# Nanobody mutants against a Nocardia YbaB/EbfC protein

Our target was a YbaB/EbfC DNA-binding family protein from Nocardia: MIGEQWAQLEAAAHARLGHIRQLSDDLADIRIRHTAAGGSVTVTVDGAANLLDLELSEYISQMSPTEFARTVTDTAAAAARLALARRAALIEEFNGQMNSQR

Our starting nanobody, the first template, was: DVQLVESGGGLVQPGGSLRLSCAASGFNVSIGVMGWFRQAPGKEREFIGAIIGSGGETFYAVSEWGRFTISRDNSKNTLYLQMNSLRPEDTAVYYCAANRRLRVSLLGDFDYWGQGTLVTVSS

The predicted pose of the binder on its target:
Amino acid sequence: MIGEQWAQLEAAAHARLGHIRQLSDDLADIRIRHTAAGGSVTVTVDGAANLLDLELSEYISQMSPTEFARTVTDTAAAAARLALARRAALIEEFNGQMNSQR
Amino acid sequence: DVQLVESGGGLVQPGGSLRLSCAASGFNVSIGVMGWFRQAPGKEREFIGAIIGSGGETFYAVSEWGRFTISRDNSKNTLYLQMNSLRPEDTAVYYCAANRRLRVSLLGDFDYWGQGTLVTVSS
């Protein structure tokens, strides 16, 4: 029956949209909080590695300007690598789900 | 107890320059963190940049490369935002914000806020 075929197609499309929405939500919720330099620098990035937050301890006063800049940069780079790895893992899981649900 | 008062807003032609001031009372501009945000009509508040009080280190939003400069005058207890090469898209209310802690929140989690100063870029 044409009506039953349309209902089955609609249900399949809705299930795929549900998986896409779940992936979108999971990606949007990625937050990586990474601390380095003995606790003196903490950064928070999102799933696209955008910097969201930078917290510093009083120990930064013992760093030279060059040391401070390098420490912040290295901490942010480490956080970014972790965020992109988390993003990649979620996308790989999504792709596996879509392939198994064919 | 803490007050932040922005000034220096107004009408400016595209390509022009403007310097905003944020006079602080009850808060020392050489401690904690101070920052600038803006909000255009109908849009979400946007981070511009911040300065670390103790060392004077600055951080800027990527979209504001080289056009905006944050500085301060400790003797006047005042934070500044120098804006150059202004565009109509820079039209917004500009806000000064501060934290006593050494935290730069690009999402705007700051303890103290000014009331804002309007900048209009139009021919």

All structures and binding outcomes here were predicted by computation, not measured.

1. Let's talk about V to G at binder position 104, in CDR3, where the valine made a backbone hydrogen bond with target L54. This mutation hurt predicted binding, and the mutant had no reliable pose. Glycine can make the same bond, so its flexibility may have unsettled the pairing with the target's strand.

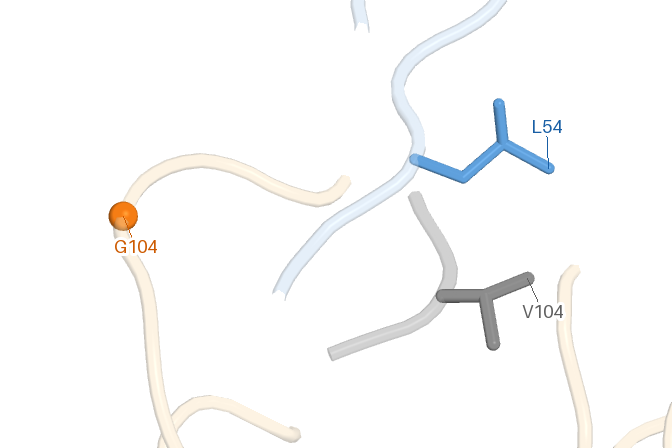
V to G at position 104 near target L54, overlaid on the template's pose, with the old residue gray, the new orange and the target blue. Here and below, any dashes link polar atoms that lie close in one sampled model; the text counts only contacts that most of the models share.

2. Next came S to I at position 105 and L to N at position 107. The serine grazed target L52 and D53, and the leucine rested against target L52. This binder was predicted to bind more weakly than the template. Its placement was uncertain, but added bulk at 105 or a polar group beside the target's leucine could have been responsible.

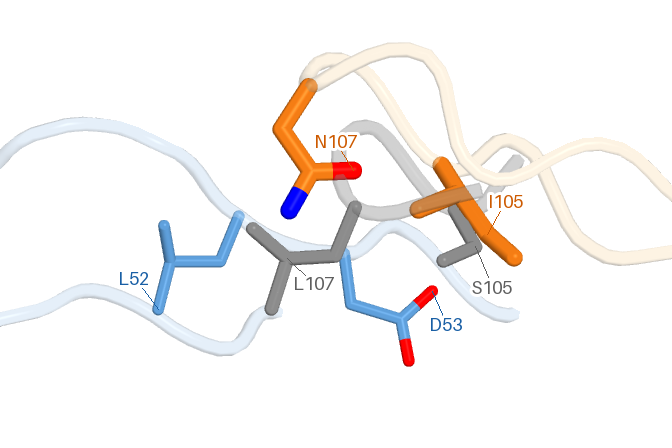
S to I at position 105 and L to N at position 107, with target L52 and D53.

3. This mutant combined I to M at position 52, S to H at position 105 and L to W at position 106. Binder I52 touched target L56, S105 made only light contact, and L106 lay against target L51 and L52, pairing backbones with the latter. Introducing these mutations decreased predicted affinity. No dependable pose emerged, though the larger rings may have crowded the strand.

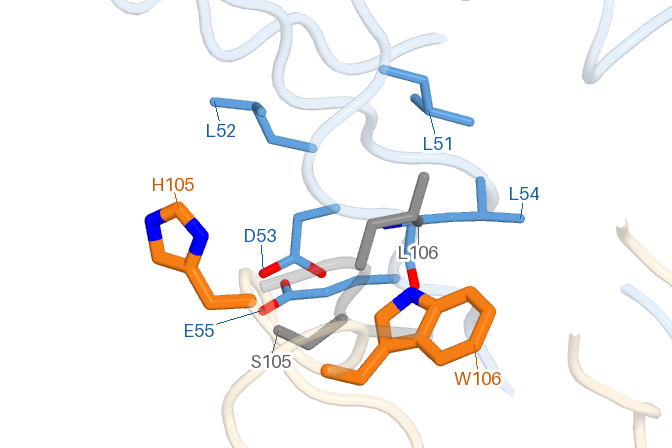
L to W at position 106 and S to H at position 105, overlaid on the template's pose beside target L51 through E55.

4. In CDR2, we had E to M at position 57 and F to L at position 59. The glutamate touched target F68, and the phenylalanine touched target L54. The short version: likely better binding, so this became the template. Binder M57 kept the F68 contact, while L59 only brushed L54. At target D53, binder S105 gained a hydrogen bond and R103 lost its packing. Methionine plausibly suited an aromatic neighbor better than a charged group did, although the two mutations came together.

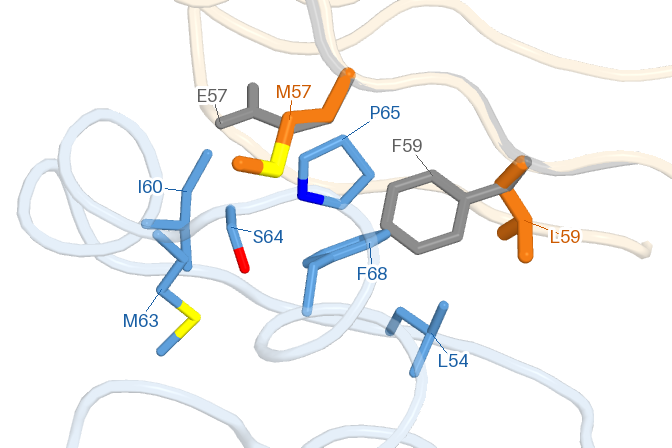
E to M at position 57 and F to L at position 59 near target L54 and F68, with the earlier binder overlaid on the mutant's pose.

5. Let's turn to M to W at position 57, where the methionine leaned on target F68. It helped predicted binding and was carried forward. The tryptophan reached target I60 and P65 as well as F68, so its broad ring probably covered this hydrophobic, helical patch more fully. At target D53, binder R103 regained its packing and S105 lost its hydrogen bond.

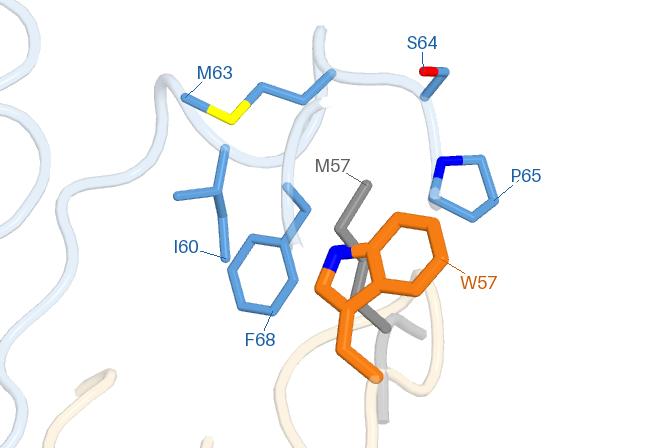
M to W at position 57, with target I60, P65 and F68.

6. The next mutant carried N to T at position 28 and I to S at position 31, both CDR1 sites without lasting target contact. It was predicted to bind about as strongly as the template, which stayed in place. Neither new residue engaged the target, which probably explained the indifference.

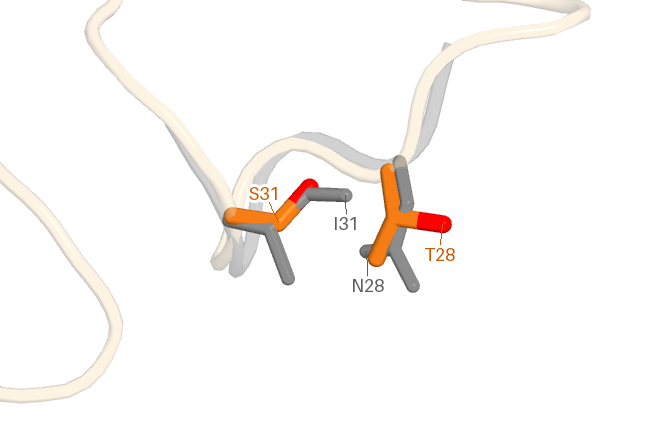
N to T at position 28 and I to S at position 31, with no target residue close enough to draw.

7. Here we had W to Y at position 57, L to F at position 59 and R to I at position 103. Binder W57 covered target I60, P65 and F68, L59 grazed target L51 and L54, and R103 lay against target D53 and E55, forming a salt bridge with D53. Introducing the three sharply decreased predicted affinity. Yet Y57 added hydrogen bonds to the backbone of target I60 and M63, F59 contacted target L51, L54 and V72, and binder S105 bonded to target D53. I103 touched only target E55, so losing the positive charge beside two acidic residues may have outweighed those gains.

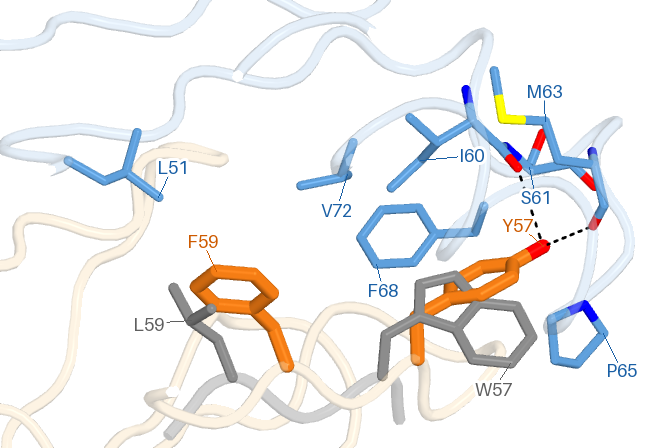
W to Y at position 57 and L to F at position 59, with target L51, I60, M63, P65, F68 and V72.

8. Then came L to F at position 59 alone, replacing the leucine that skimmed target L51 and L54. The short version: likely no change, and the template kept its leucine. The phenylalanine settled against target L51 without evident benefit. By itself, then, this mutation did not account for the previous mutant's loss.

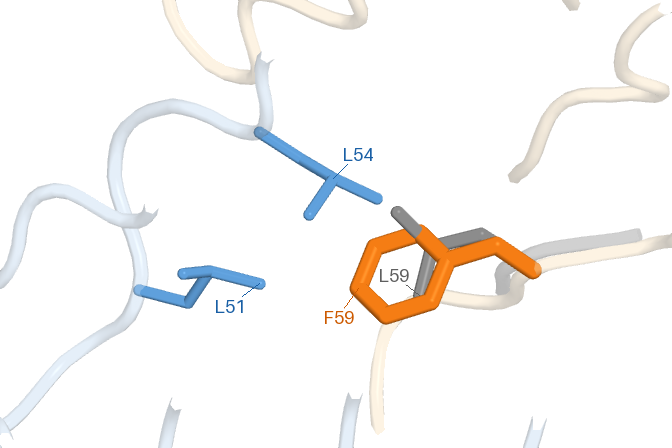
L to F at position 59, with target L51 and L54.

9. Let's talk about V to N at position 104, whose backbone paired with target L54. It badly hurt predicted binding, leaving no trustworthy pose. Asparagine is polar and favors an extended strand less than valine does, and either property might have mattered.

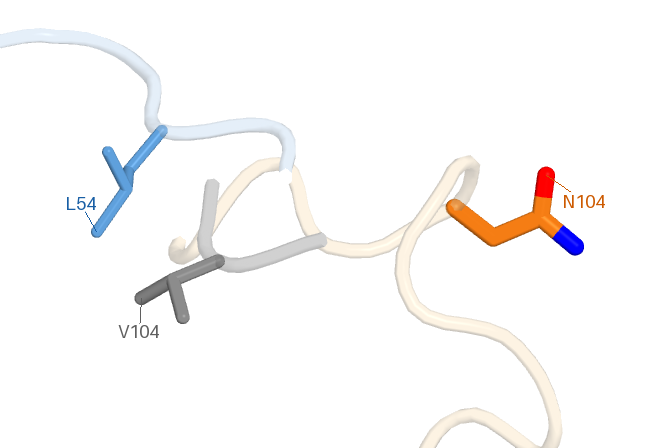
V to N at position 104, overlaid on the template's pose near target L54.

10. Evaluated next were L to H at position 102, R to N at position 103 and L to Y at position 107. Binder L102 paired backbones with target L56 and touched target L56, E58 and I60. R103 held the salt bridge to target D53, and L107 brushed target L52. This binder was predicted to bind far more weakly than the template, and it could not be placed with confidence. Removing an aliphatic contact and a charge together probably undermined CDR3, though no single mutation could be blamed.

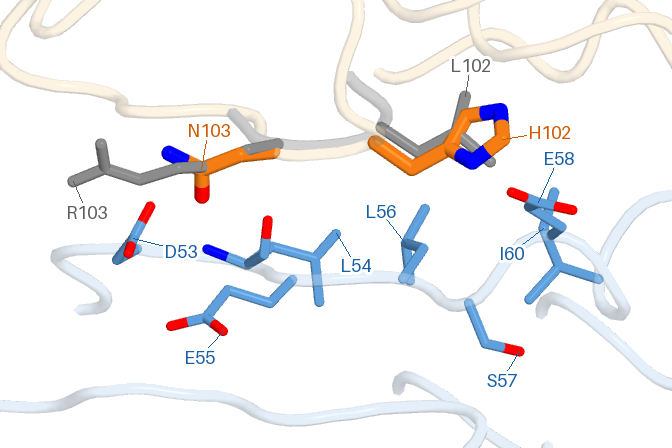
L to H at position 102 and R to N at position 103, with target D53, E55, L56, E58 and I60.

11. This mutant had I to T at position 52, L to G at position 59 and L to S at position 102. Binder I52 and L102 both pressed against target L56, while L59 lightly touched target L51 and L54. Introducing these mutations greatly decreased modelled affinity. The pose was unresolved, but all three removed hydrophobic bulk, which may have left the target's leucines poorly covered.

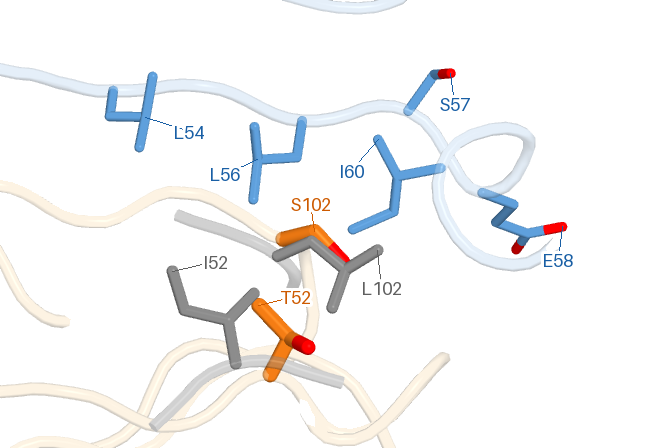
L to S at position 102 and I to T at position 52, with target L54, L56, E58 and I60.

12. Next were N to T at position 28, G to R at position 55 and W to Y at position 57. Of the old residues, only the tryptophan had steady contacts, with target I60, P65 and F68. The short version: likely better binding, and all three entered the template. Y57 kept those contacts and hydrogen-bonded to the backbone of target I60 and M63. Binder R55 lay against target S61 and bonded to the backbone of target S61 and M63, while T28 stayed out of contact. The new bonds probably helped, though the credit could not be divided. Tyrosine's presence here also cast more suspicion on the loss of R103 in mutant 7.

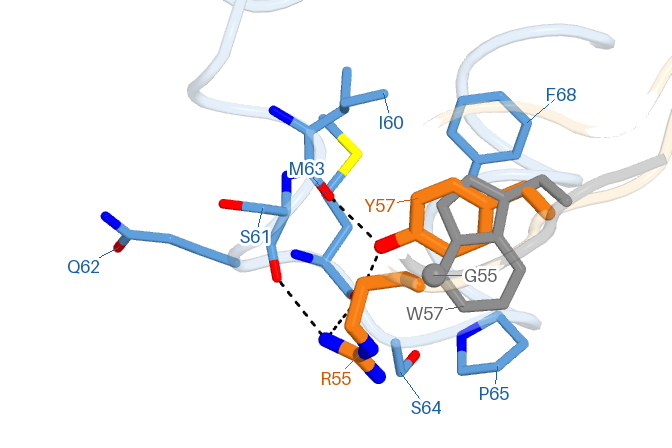
W to Y at position 57 and G to R at position 55, with target I60, S61, M63, P65 and F68.

13. Let's consider V to K at position 104, the backbone partner of target L54. It hurt predicted binding severely, and no credible pose was found. A long, charged side chain may have been hard to accommodate where the two backbones met.

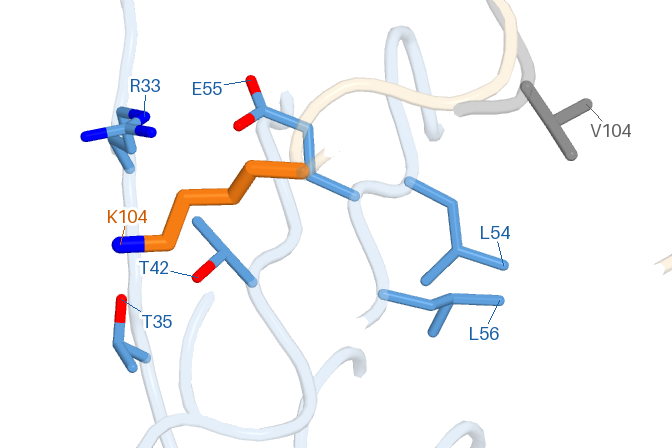
V to K at position 104, overlaid on the template's pose near target R33, T35, T42 and L54.

14. Another mutant combined R to N at position 55, Y to D at position 57 and S to Y at position 105. Binder R55 and Y57 bonded to the target's backbone around M63, Y57 also covered the hydrophobic patch, and S105 grazed target L52 and D53. This binder was expected to bind much more weakly than the template. Its contacts were uncertain, but the shorter residues probably fell short of their partners, and aspartate would have put a charge against nonpolar surface. Bulk at 105 may also have contributed.

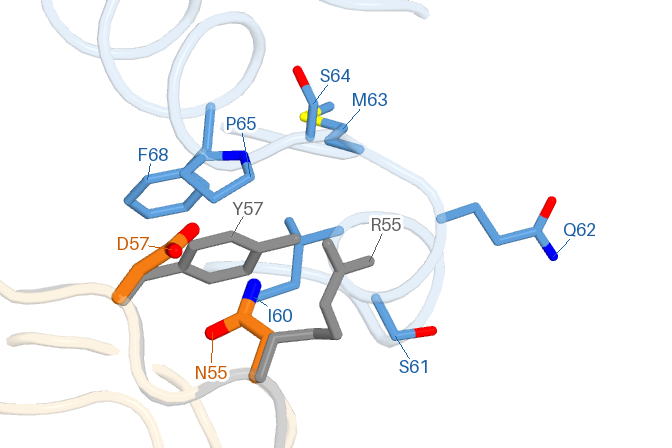
Y to D at position 57 and R to N at position 55, overlaid on the template's pose near target I60, S61, M63, P65 and F68.

15. Then we had L to K at position 106, where the leucine touched target L51 and L52 and paired backbones with the latter. Introducing lysine decreased predicted affinity. K106 kept both interactions with target L52 but lost target L51, and binder L107 no longer packed against target L52. The cost therefore seemed to lie in hydrophobic contact.

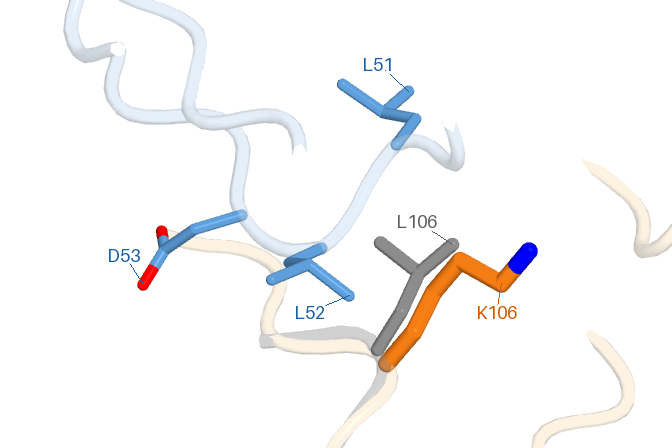
L to K at position 106, with target L51, L52 and D53.

16. Here the mutations were R to E at position 55, L to I at position 102 and V to Y at position 104. Binder R55 bonded to target S61 and M63, while L102 and V104 paired with target L56 and L54, respectively. The short version: likely far worse binding. With no reliable pose, the cause stayed open. Glutamate could not donate hydrogen bonds as arginine had, and the reshaped CDR3 side chains may have disturbed the strand pairing.

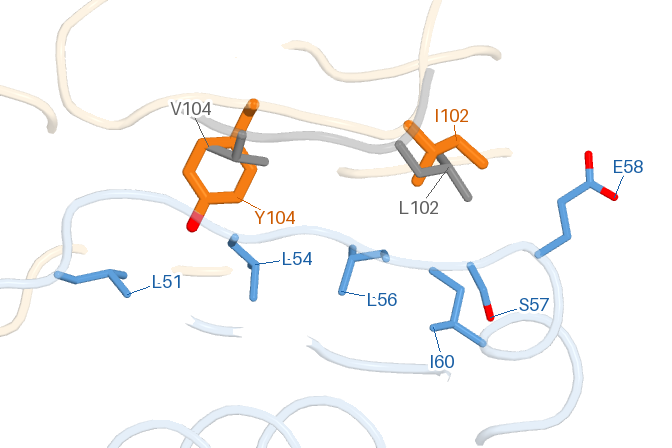
L to I at position 102 and V to Y at position 104, with target L54, L56, E58 and I60.

17. Let's talk about V to T at position 104, which swapped a methyl group for a hydroxyl on the residue paired with target L54. It greatly hurt predicted binding. The backbone bond survived, so the contacts did not explain the loss. Because threonine nearly matches valine in shape, the position may have needed a nonpolar side chain.

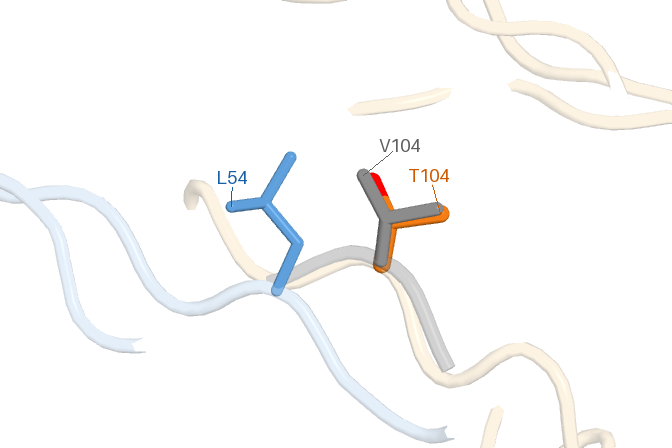
V to T at position 104, with target L54.

The best design overall was mutant 12: DVQLVESGGGLVQPGGSLRLSCAASGFTVSIGVMGWFRQAPGKEREFIGAIIGSRGYTLYAVSEWGRFTISRDNSKNTLYLQMNSLRPEDTAVYYCAANRRLRVSLLGDFDYWGQGTLVTVSS

It was predicted to bind far better than the start, and it carried N to T at position 28, G to R at position 55, E to Y at position 57 and F to L at position 59.

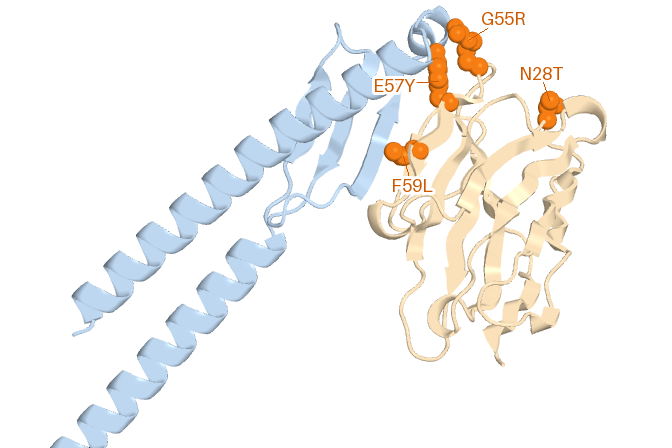
The whole final complex, with the target pale blue, the binder pale orange and the side chains that differ from the start as orange spheres.

So what did this target want? The predictions favored a CDR3 that ran along its strand, with binder L102, V104 and L106 pairing backbones with target L56, L54 and L52. They favored leucine at 106 and valine at 104, where every replacement tried fared worse. Combined mutants suggested, less directly, keeping hydrophobic binder residues at 52, 102 and 107, a small one at 105, and a positive R103 beside target D53 and E55.

In CDR2, the predictions favored an aromatic residue at 57 over target I60, P65 and F68. The best combination was binder Y57 with R55, both bonding to the target's backbone. Binder position 59 accepted leucine or phenylalanine, and the CDR1 mutations appeared to matter little. The predictions argued against polar or charged residues at 104 and 106 and, more tentatively, against acidic residues at binder positions 55 and 57 or giving up the salt bridge at 103.